# An antibody Fv against a bacterial DUF2924 domain-containing protein

Target, a bacterial DUF2924 domain-containing protein or one domain of it: MIETHQGRKMMTHSEAVRMVRGKRNAERRKVGNNTYAEILSDGSVGIMLHSTYVVKIHEDGTYTLNSGGWQTLTTKDRINQYSPRYVFQKNYEWFVKINDKPYPFLDGMVVS

Starting antibody Fv: VH: EVQLQQSGPELVKPGASVKMSCKASGYTFTNYAMHWVKQKPGQGLEWIGYILPKVDLAKYNEKFKGKATLTSDKSSSTAYMELSSLASEDSAVYYCARFKNQGGLAYWGQGTLVTVSA VL: NIMMTQSPSSLAVSAGEKVTMSCKSSQSRRLAEVLKRSLAWYQQKPGQSPKLLIYWASKRDSGVPDRFTGSGSGTDFTLTISSVQAEDLAVYYCHQHLRYSTFGGGTKLEIK

Binder residues are marked HC (heavy chain) or LC (light chain), and unmarked residues belong to the target. Numbering runs sequentially along each chain, without an antibody numbering scheme. All structures and binding effects here are model predictions, and experiments might show otherwise.

The site centres on the target's S41–D42 loop, which the starting Fv surrounds with both chains. LC H97, L98 and Y100 hydrogen-bond to S41 through their backbones, while HC H35 and F99 lie against D42. On one flank, the heavy chain meets the acidic pair E59 and D60 and the helical residues H13, S14 and R21. On the other, the light chain's first loop, CDR-L1, covers S51, T52 and Y53.

## Design 1

HC L52I with LC E33K, L98D and S101T sharply reduces predicted binding. The model cannot place this Fv reliably, so its contacts are unknown. LC L98 normally rests on Y53 and bonds to S41, and an aspartate there may be unwelcome so near the acidic E38. The starting design remains the running best.

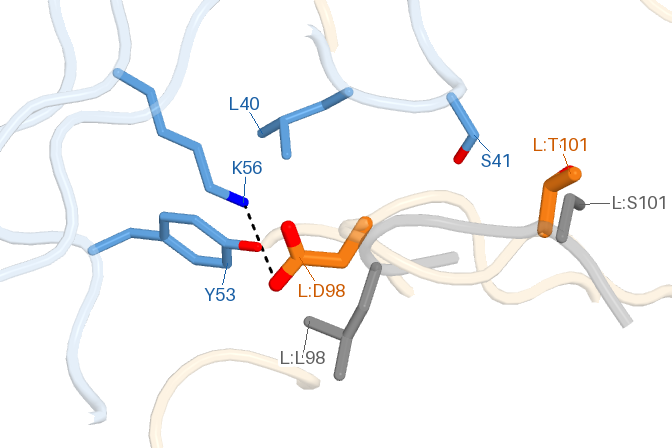
LC L98D and S101T near L40, S41, Y53 and K56, with old side chains gray, new ones orange and target residues blue. The close-ups each come from a single predicted structure, whose polar contacts are dashed; the text follows the consensus of the predictions, so the two can differ.

## Design 2

With HC Y32P, Y50R and F99L plus LC Y100M, the Fv is far less likely to bind, by the model. Proline at HC 32 cannot keep the tyrosine's hydrogen bond to D60. HC R50 bonds to the L40 and S41 backbone but lacks the ring's packing on S41 and G43, and LC M100 only grazes S41. The central grip appears to loosen, and the set is dropped.

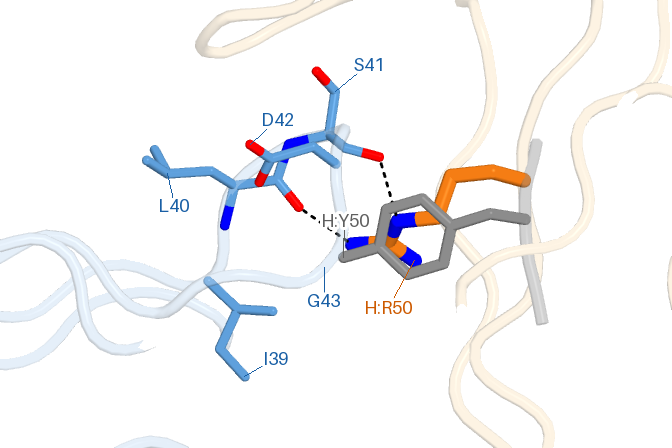
HC Y50R beside the target segment from I39 to G43.

## Design 3

HC Y50H, L57M and K59M together with LC R99I are predicted to destabilize the complex severely. Two salt bridges disappear, HC K59 to E27 and LC R99 to E38, and hydrophobic side chains are poor substitutes beside carboxylates. An added contact between HC M57 and I39 evidently does not compensate, and none is kept.

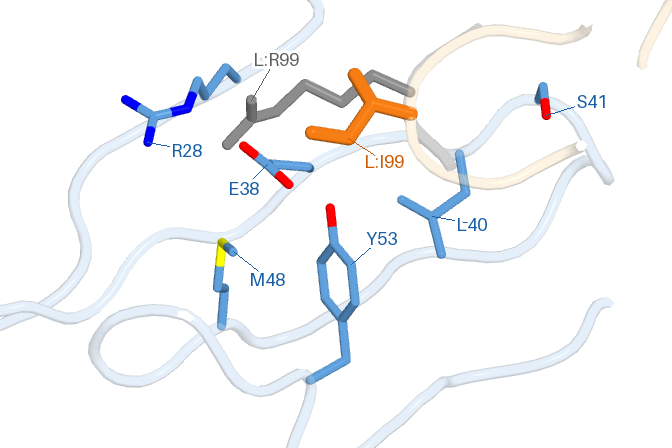
LC R99I with R28, E38, S41 and Y53.

## Design 4

Pairing HC Y50H with LC H97S is predicted to impair binding. LC S97 preserves the backbone bond to S41. The shorter histidine at HC 50, however, bonds to the backbone of S41 instead of L40 and loses G43. The tyrosine's reach may matter, although neither replacement is tested alone. The running best is unchanged.

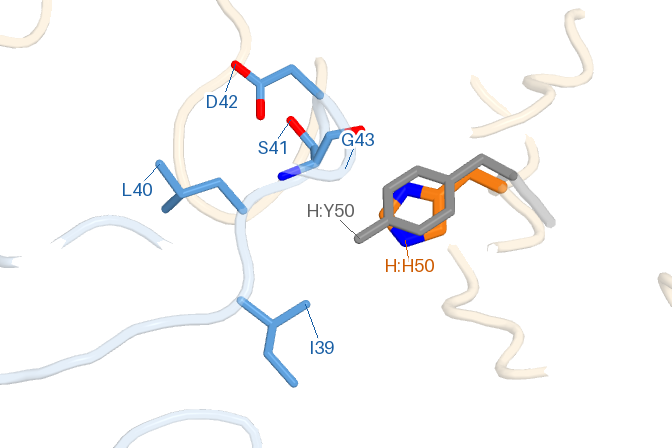
HC Y50H next to L40, S41, D42 and G43.

## Design 5

HC K54G and LC Y100G greatly reduce predicted binding. No dependable pose emerges. The original residues use their backbones to bond to E59 and S41, respectively. Glycine retains those atoms, but its flexibility may leave them poorly positioned. Both are discarded.

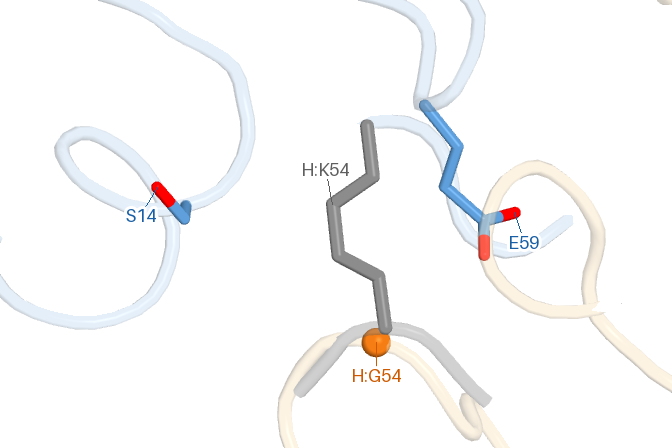
HC K54G near S14 and E59.

## Design 6

With LC L31F and Y100V, predicted binding is improved. The phenylalanine keeps the contact with S51 and extends to M48, whose sulfur-containing side chain suits an aromatic ring. Valine maintains the backbone bond to S41 with less bulk, although LC H97 loses its own. Either replacement could be responsible, and both enter the running best.

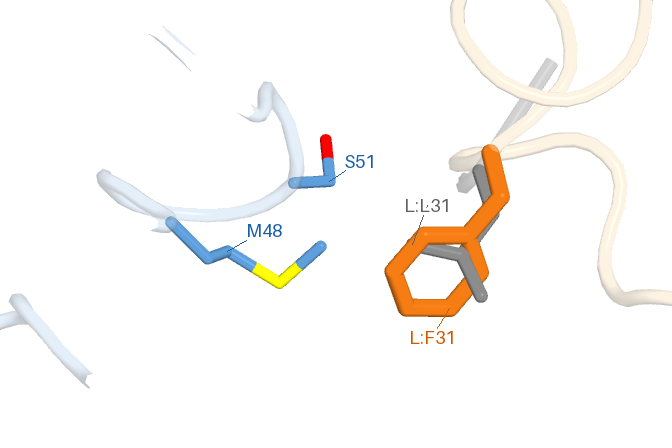
LC L31F beside M48 and S51.

## Design 7

The combination of HC H35R and Y50H with LC F31S and R99K makes the Fv much less likely to bind, by the model. Its placement is too uncertain to read contacts. The replaced residues touch D42, L40–S41, M48 and E38, so several supports are disturbed at once. Design 6 stands.

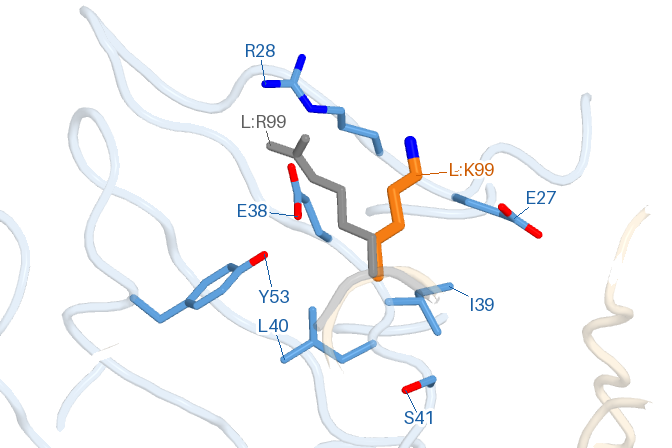
LC R99K among E27, R28, E38, S41 and Y53.

## Design 8

LC F31L and E33D leave predicted binding essentially unchanged. Leucine gives up M48, and the shorter aspartate scarcely reaches G68. Unless the effects cancel, neither contact contributes much, which hints that LC Y100V matters in design 6. Neither replacement is adopted here.

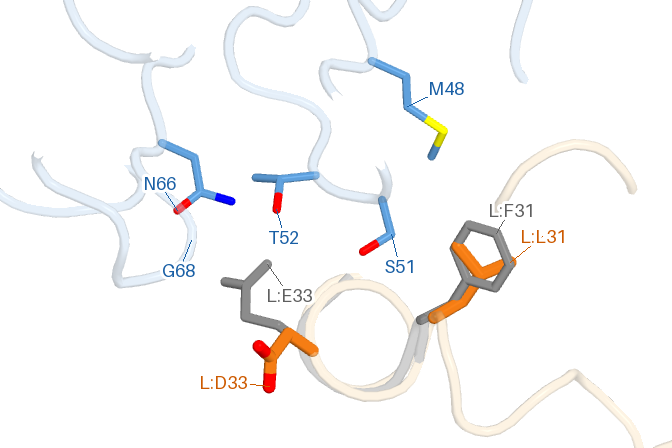
LC F31L and E33D with M48, S51, N66 and G68.

## Design 9

HC L52W and Q102L are predicted to impair binding severely. The model settles on no reliable arrangement. HC L52 fits among H13, G43 and E59, where tryptophan may be too large, and leucine at HC 102 cannot make the glutamine's hydrogen bond to H58. The pair is set aside.

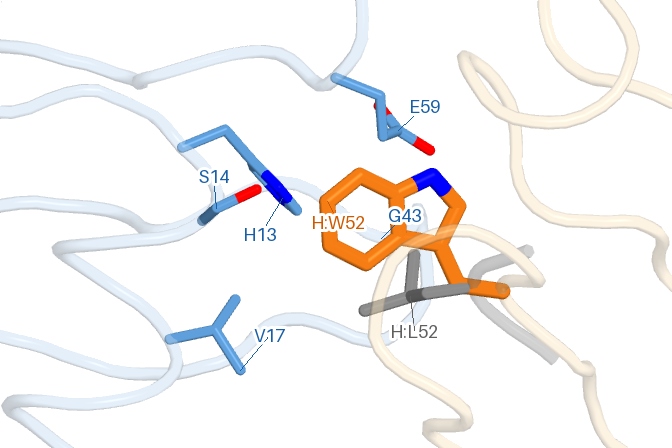
HC L52W amid H13, S14, V17, G43 and E59.

## Design 10

Predicted binding is reduced by HC Y32I, K54L and F99Y with LC R30L. Leucine at HC 54 loses the lysine's bonds to E59, and LC L30 loses the arginine's backbone bond to S51. New contacts from HC I32 to E59, and from HC V55 to the helix, apparently fall short of replacing them. Design 6 remains the running best.

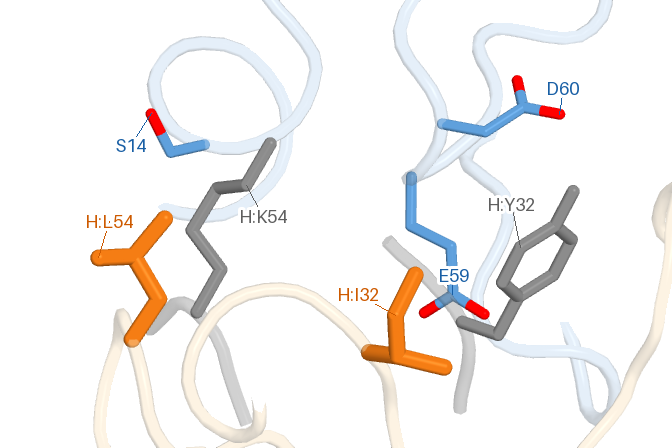
HC K54L and Y32I near S14, E59 and D60.

## Design 11

HC L57Q with LC F31V makes no appreciable difference to predicted binding. Glutamine trades packing against R21 for a hydrogen bond to it, plausibly an even exchange. Valine loses M48 and most of its contact with S51, again suggesting that the LC 31 ring is dispensable. Neither is carried forward.

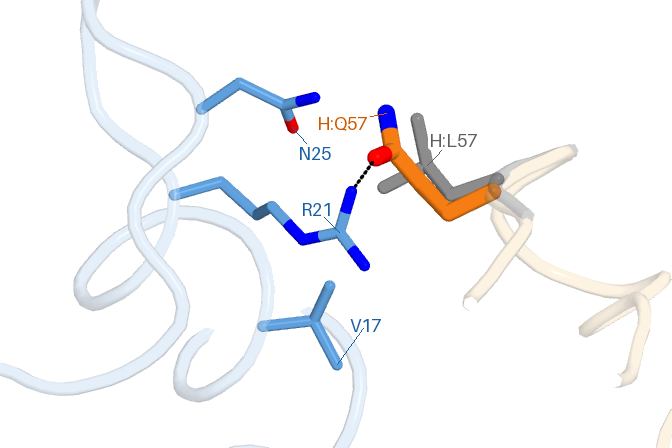
HC L57Q with V17, R21 and N25.

## Design 12

LC F31L and H97E are predicted to destabilize the complex. The glutamate puts a negative charge against D42, where histidine made only slight contact. Because LC F31L is tolerated in design 8, this repulsion is the likelier cause. Design 6 is retained.

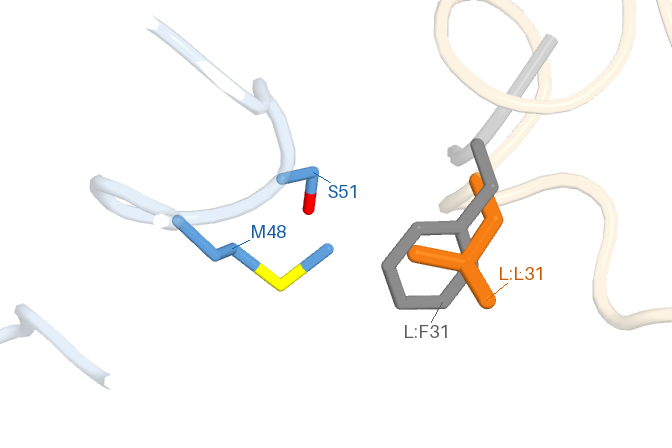
LC F31L next to M48 and S51.

## Design 13

LC E33S and V34A make the Fv more likely to bind, by the model. Serine loses the contact with G68, and alanine keeps Y53 but releases T52. The contacts do not explain the gain, though smaller side chains might ease crowding in CDR-L1. This becomes the running best.

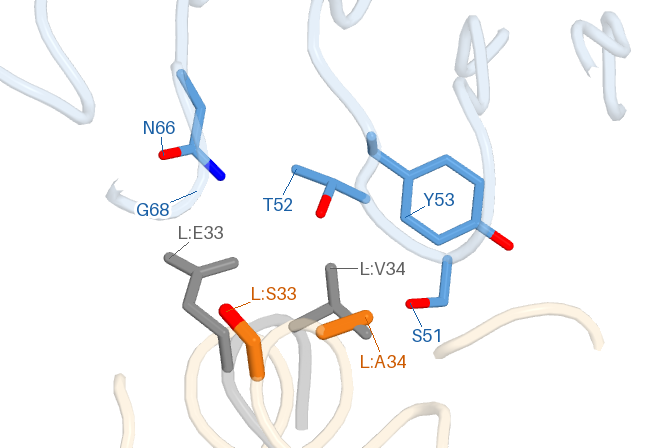
LC V34A and E33S facing T52, Y53 and G68.

## Design 14

HC N31Y and V55Q with LC A34Y and L98K bring a large fall in predicted binding. Yet contacts are added: HC Q55 bonds to H13, LC Y34 reaches K56, and LC K98 forms a salt bridge with E38. Only the contact of HC L52 with G43 is lost. Crowding, or the cost of burying polar groups, might outweigh the additions. Design 13 stands.

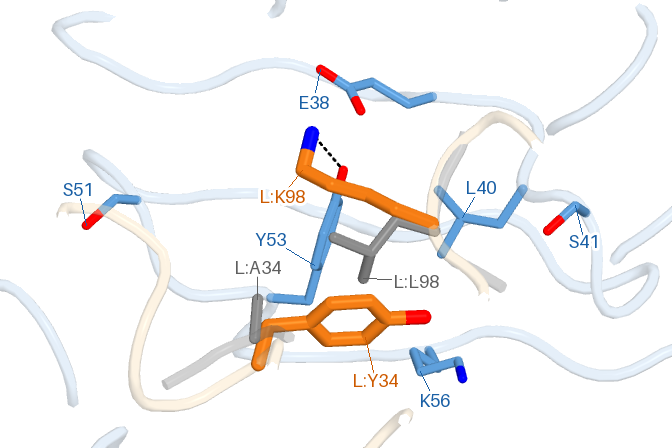
LC L98K and A34Y near E38, S41, Y53 and K56.

## Design 15

After HC Y32F and A33S, predicted binding is about the same. Phenylalanine lies against D60, which the tyrosine hardly touches in the running best, and serine bonds to the backbone of D42 and to E59. These additions bring no evident benefit and are not kept.

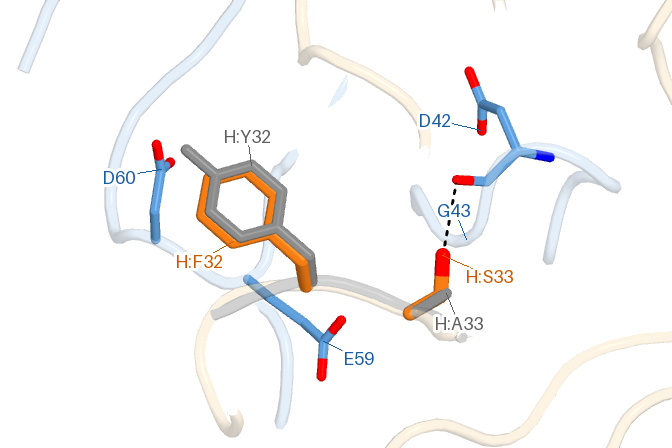
HC A33S and Y32F with D42, G43, E59 and D60.

## Design 16

HC N101T and Q102N with LC S33D and H97Y are predicted to stabilize the complex. None of the four old residues holds a firm contact in the running best, and all four new ones do. HC T101 rests on H58 and bonds to D60. HC N102 bonds to T64 and the G108 backbone while touching V110.

LC D33 bonds to N66, as LC R37 now does, and LC Y97 lays an uncharged ring against D42. Short polar side chains seem well matched to this polar surface, though the credit cannot be divided. All four join the running best.

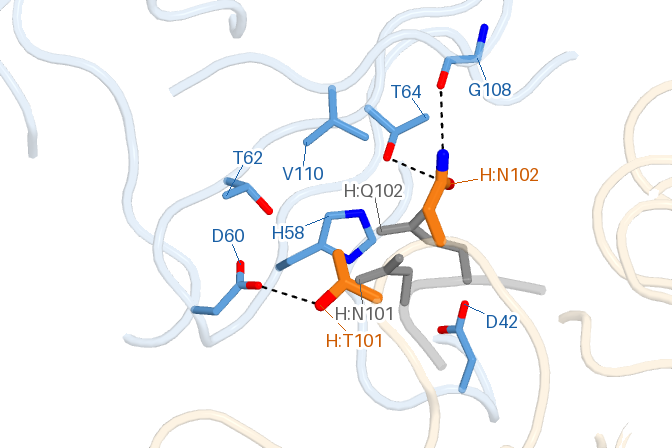
HC Q102N and N101T with H58, D60, T64, G108 and V110.

## Design 17

HC Y32F with LC D33I, A34L and R37G is predicted to impair binding. Both hydrogen bonds to N66 vanish. So does the bond to D60 that HC Y32 makes in design 16, since phenylalanine has no hydroxyl. Broader packing by LC L34 on S51, T52 and Y53 does not appear to offset these losses, and the set is dropped.

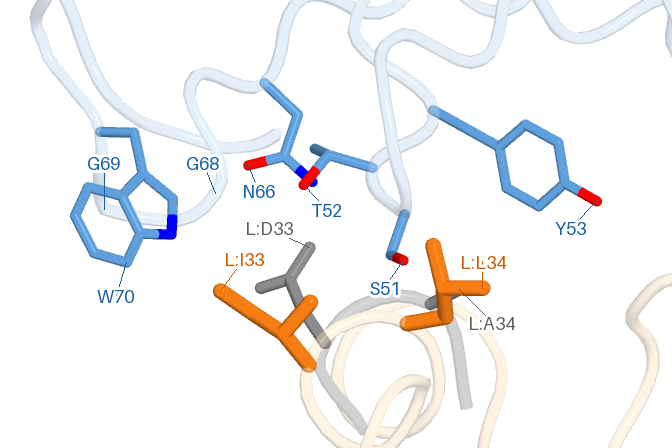
LC A34L and D33I beside S51, T52, Y53, N66 and G68.

## What the target wants from a binder

Design 16 is the best overall, with a confidently modelled interface and predicted binding far above that of the start. It carries HC N101T and Q102N and LC L31F, E33D, V34A, H97Y and Y100V.

Final Fv: VH: EVQLQQSGPELVKPGASVKMSCKASGYTFTNYAMHWVKQKPGQGLEWIGYILPKVDLAKYNEKFKGKATLTSDKSSSTAYMELSSLASEDSAVYYCARFKTNGGLAYWGQGTLVTVSA VL: NIMMTQSPSSLAVSAGEKVTMSCKSSQSRRFADALKRSLAWYQQKPGQSPKLLIYWASKRDSGVPDRFTGSGSGTDFTLTISSVQAEDLAVYYCHQYLRVSTFGGGTKLEIK

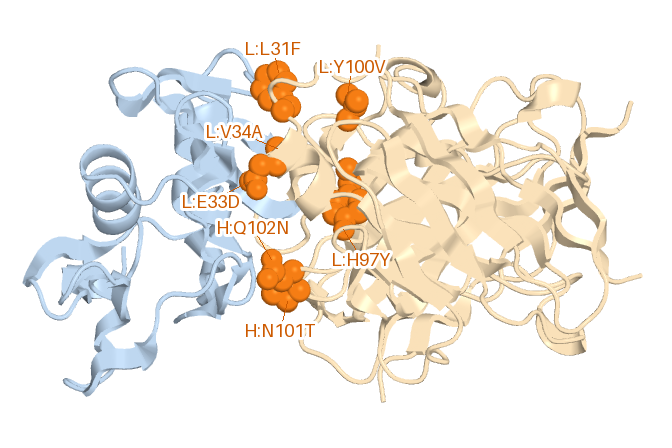
The final complex, with the target pale blue, the binder pale orange and side chains that differ from the start as orange spheres.

The predictions favor a close fit around S41 and D42. The backbones of LC L98, V100 and S101 bond to S41, with HC W47 and Y50 alongside, while the rings of HC H35, HC F99 and LC Y97 cover D42. Every design that replaces HC Y50, HC L52, HC K54 or LC L98 fares worse, although always with other changes present.

Around this core, the model prefers polar partners: HC Y32 and T101 for D60, HC N102 for T64, and LC D33 and R37 for N66. It also favors keeping the basic HC K59 and LC R99 near E27 and E38, and a small residue at LC 34. HC 57 and LC 31 appear more tolerant.

The predictions argue against an acid beside D42, glycine at the backbone-bonding positions HC 54 and LC 100, extra bulk at HC 52 or LC 34, and hydrophobic side chains in place of polar partners. Added contacts alone do not guarantee better predicted binding.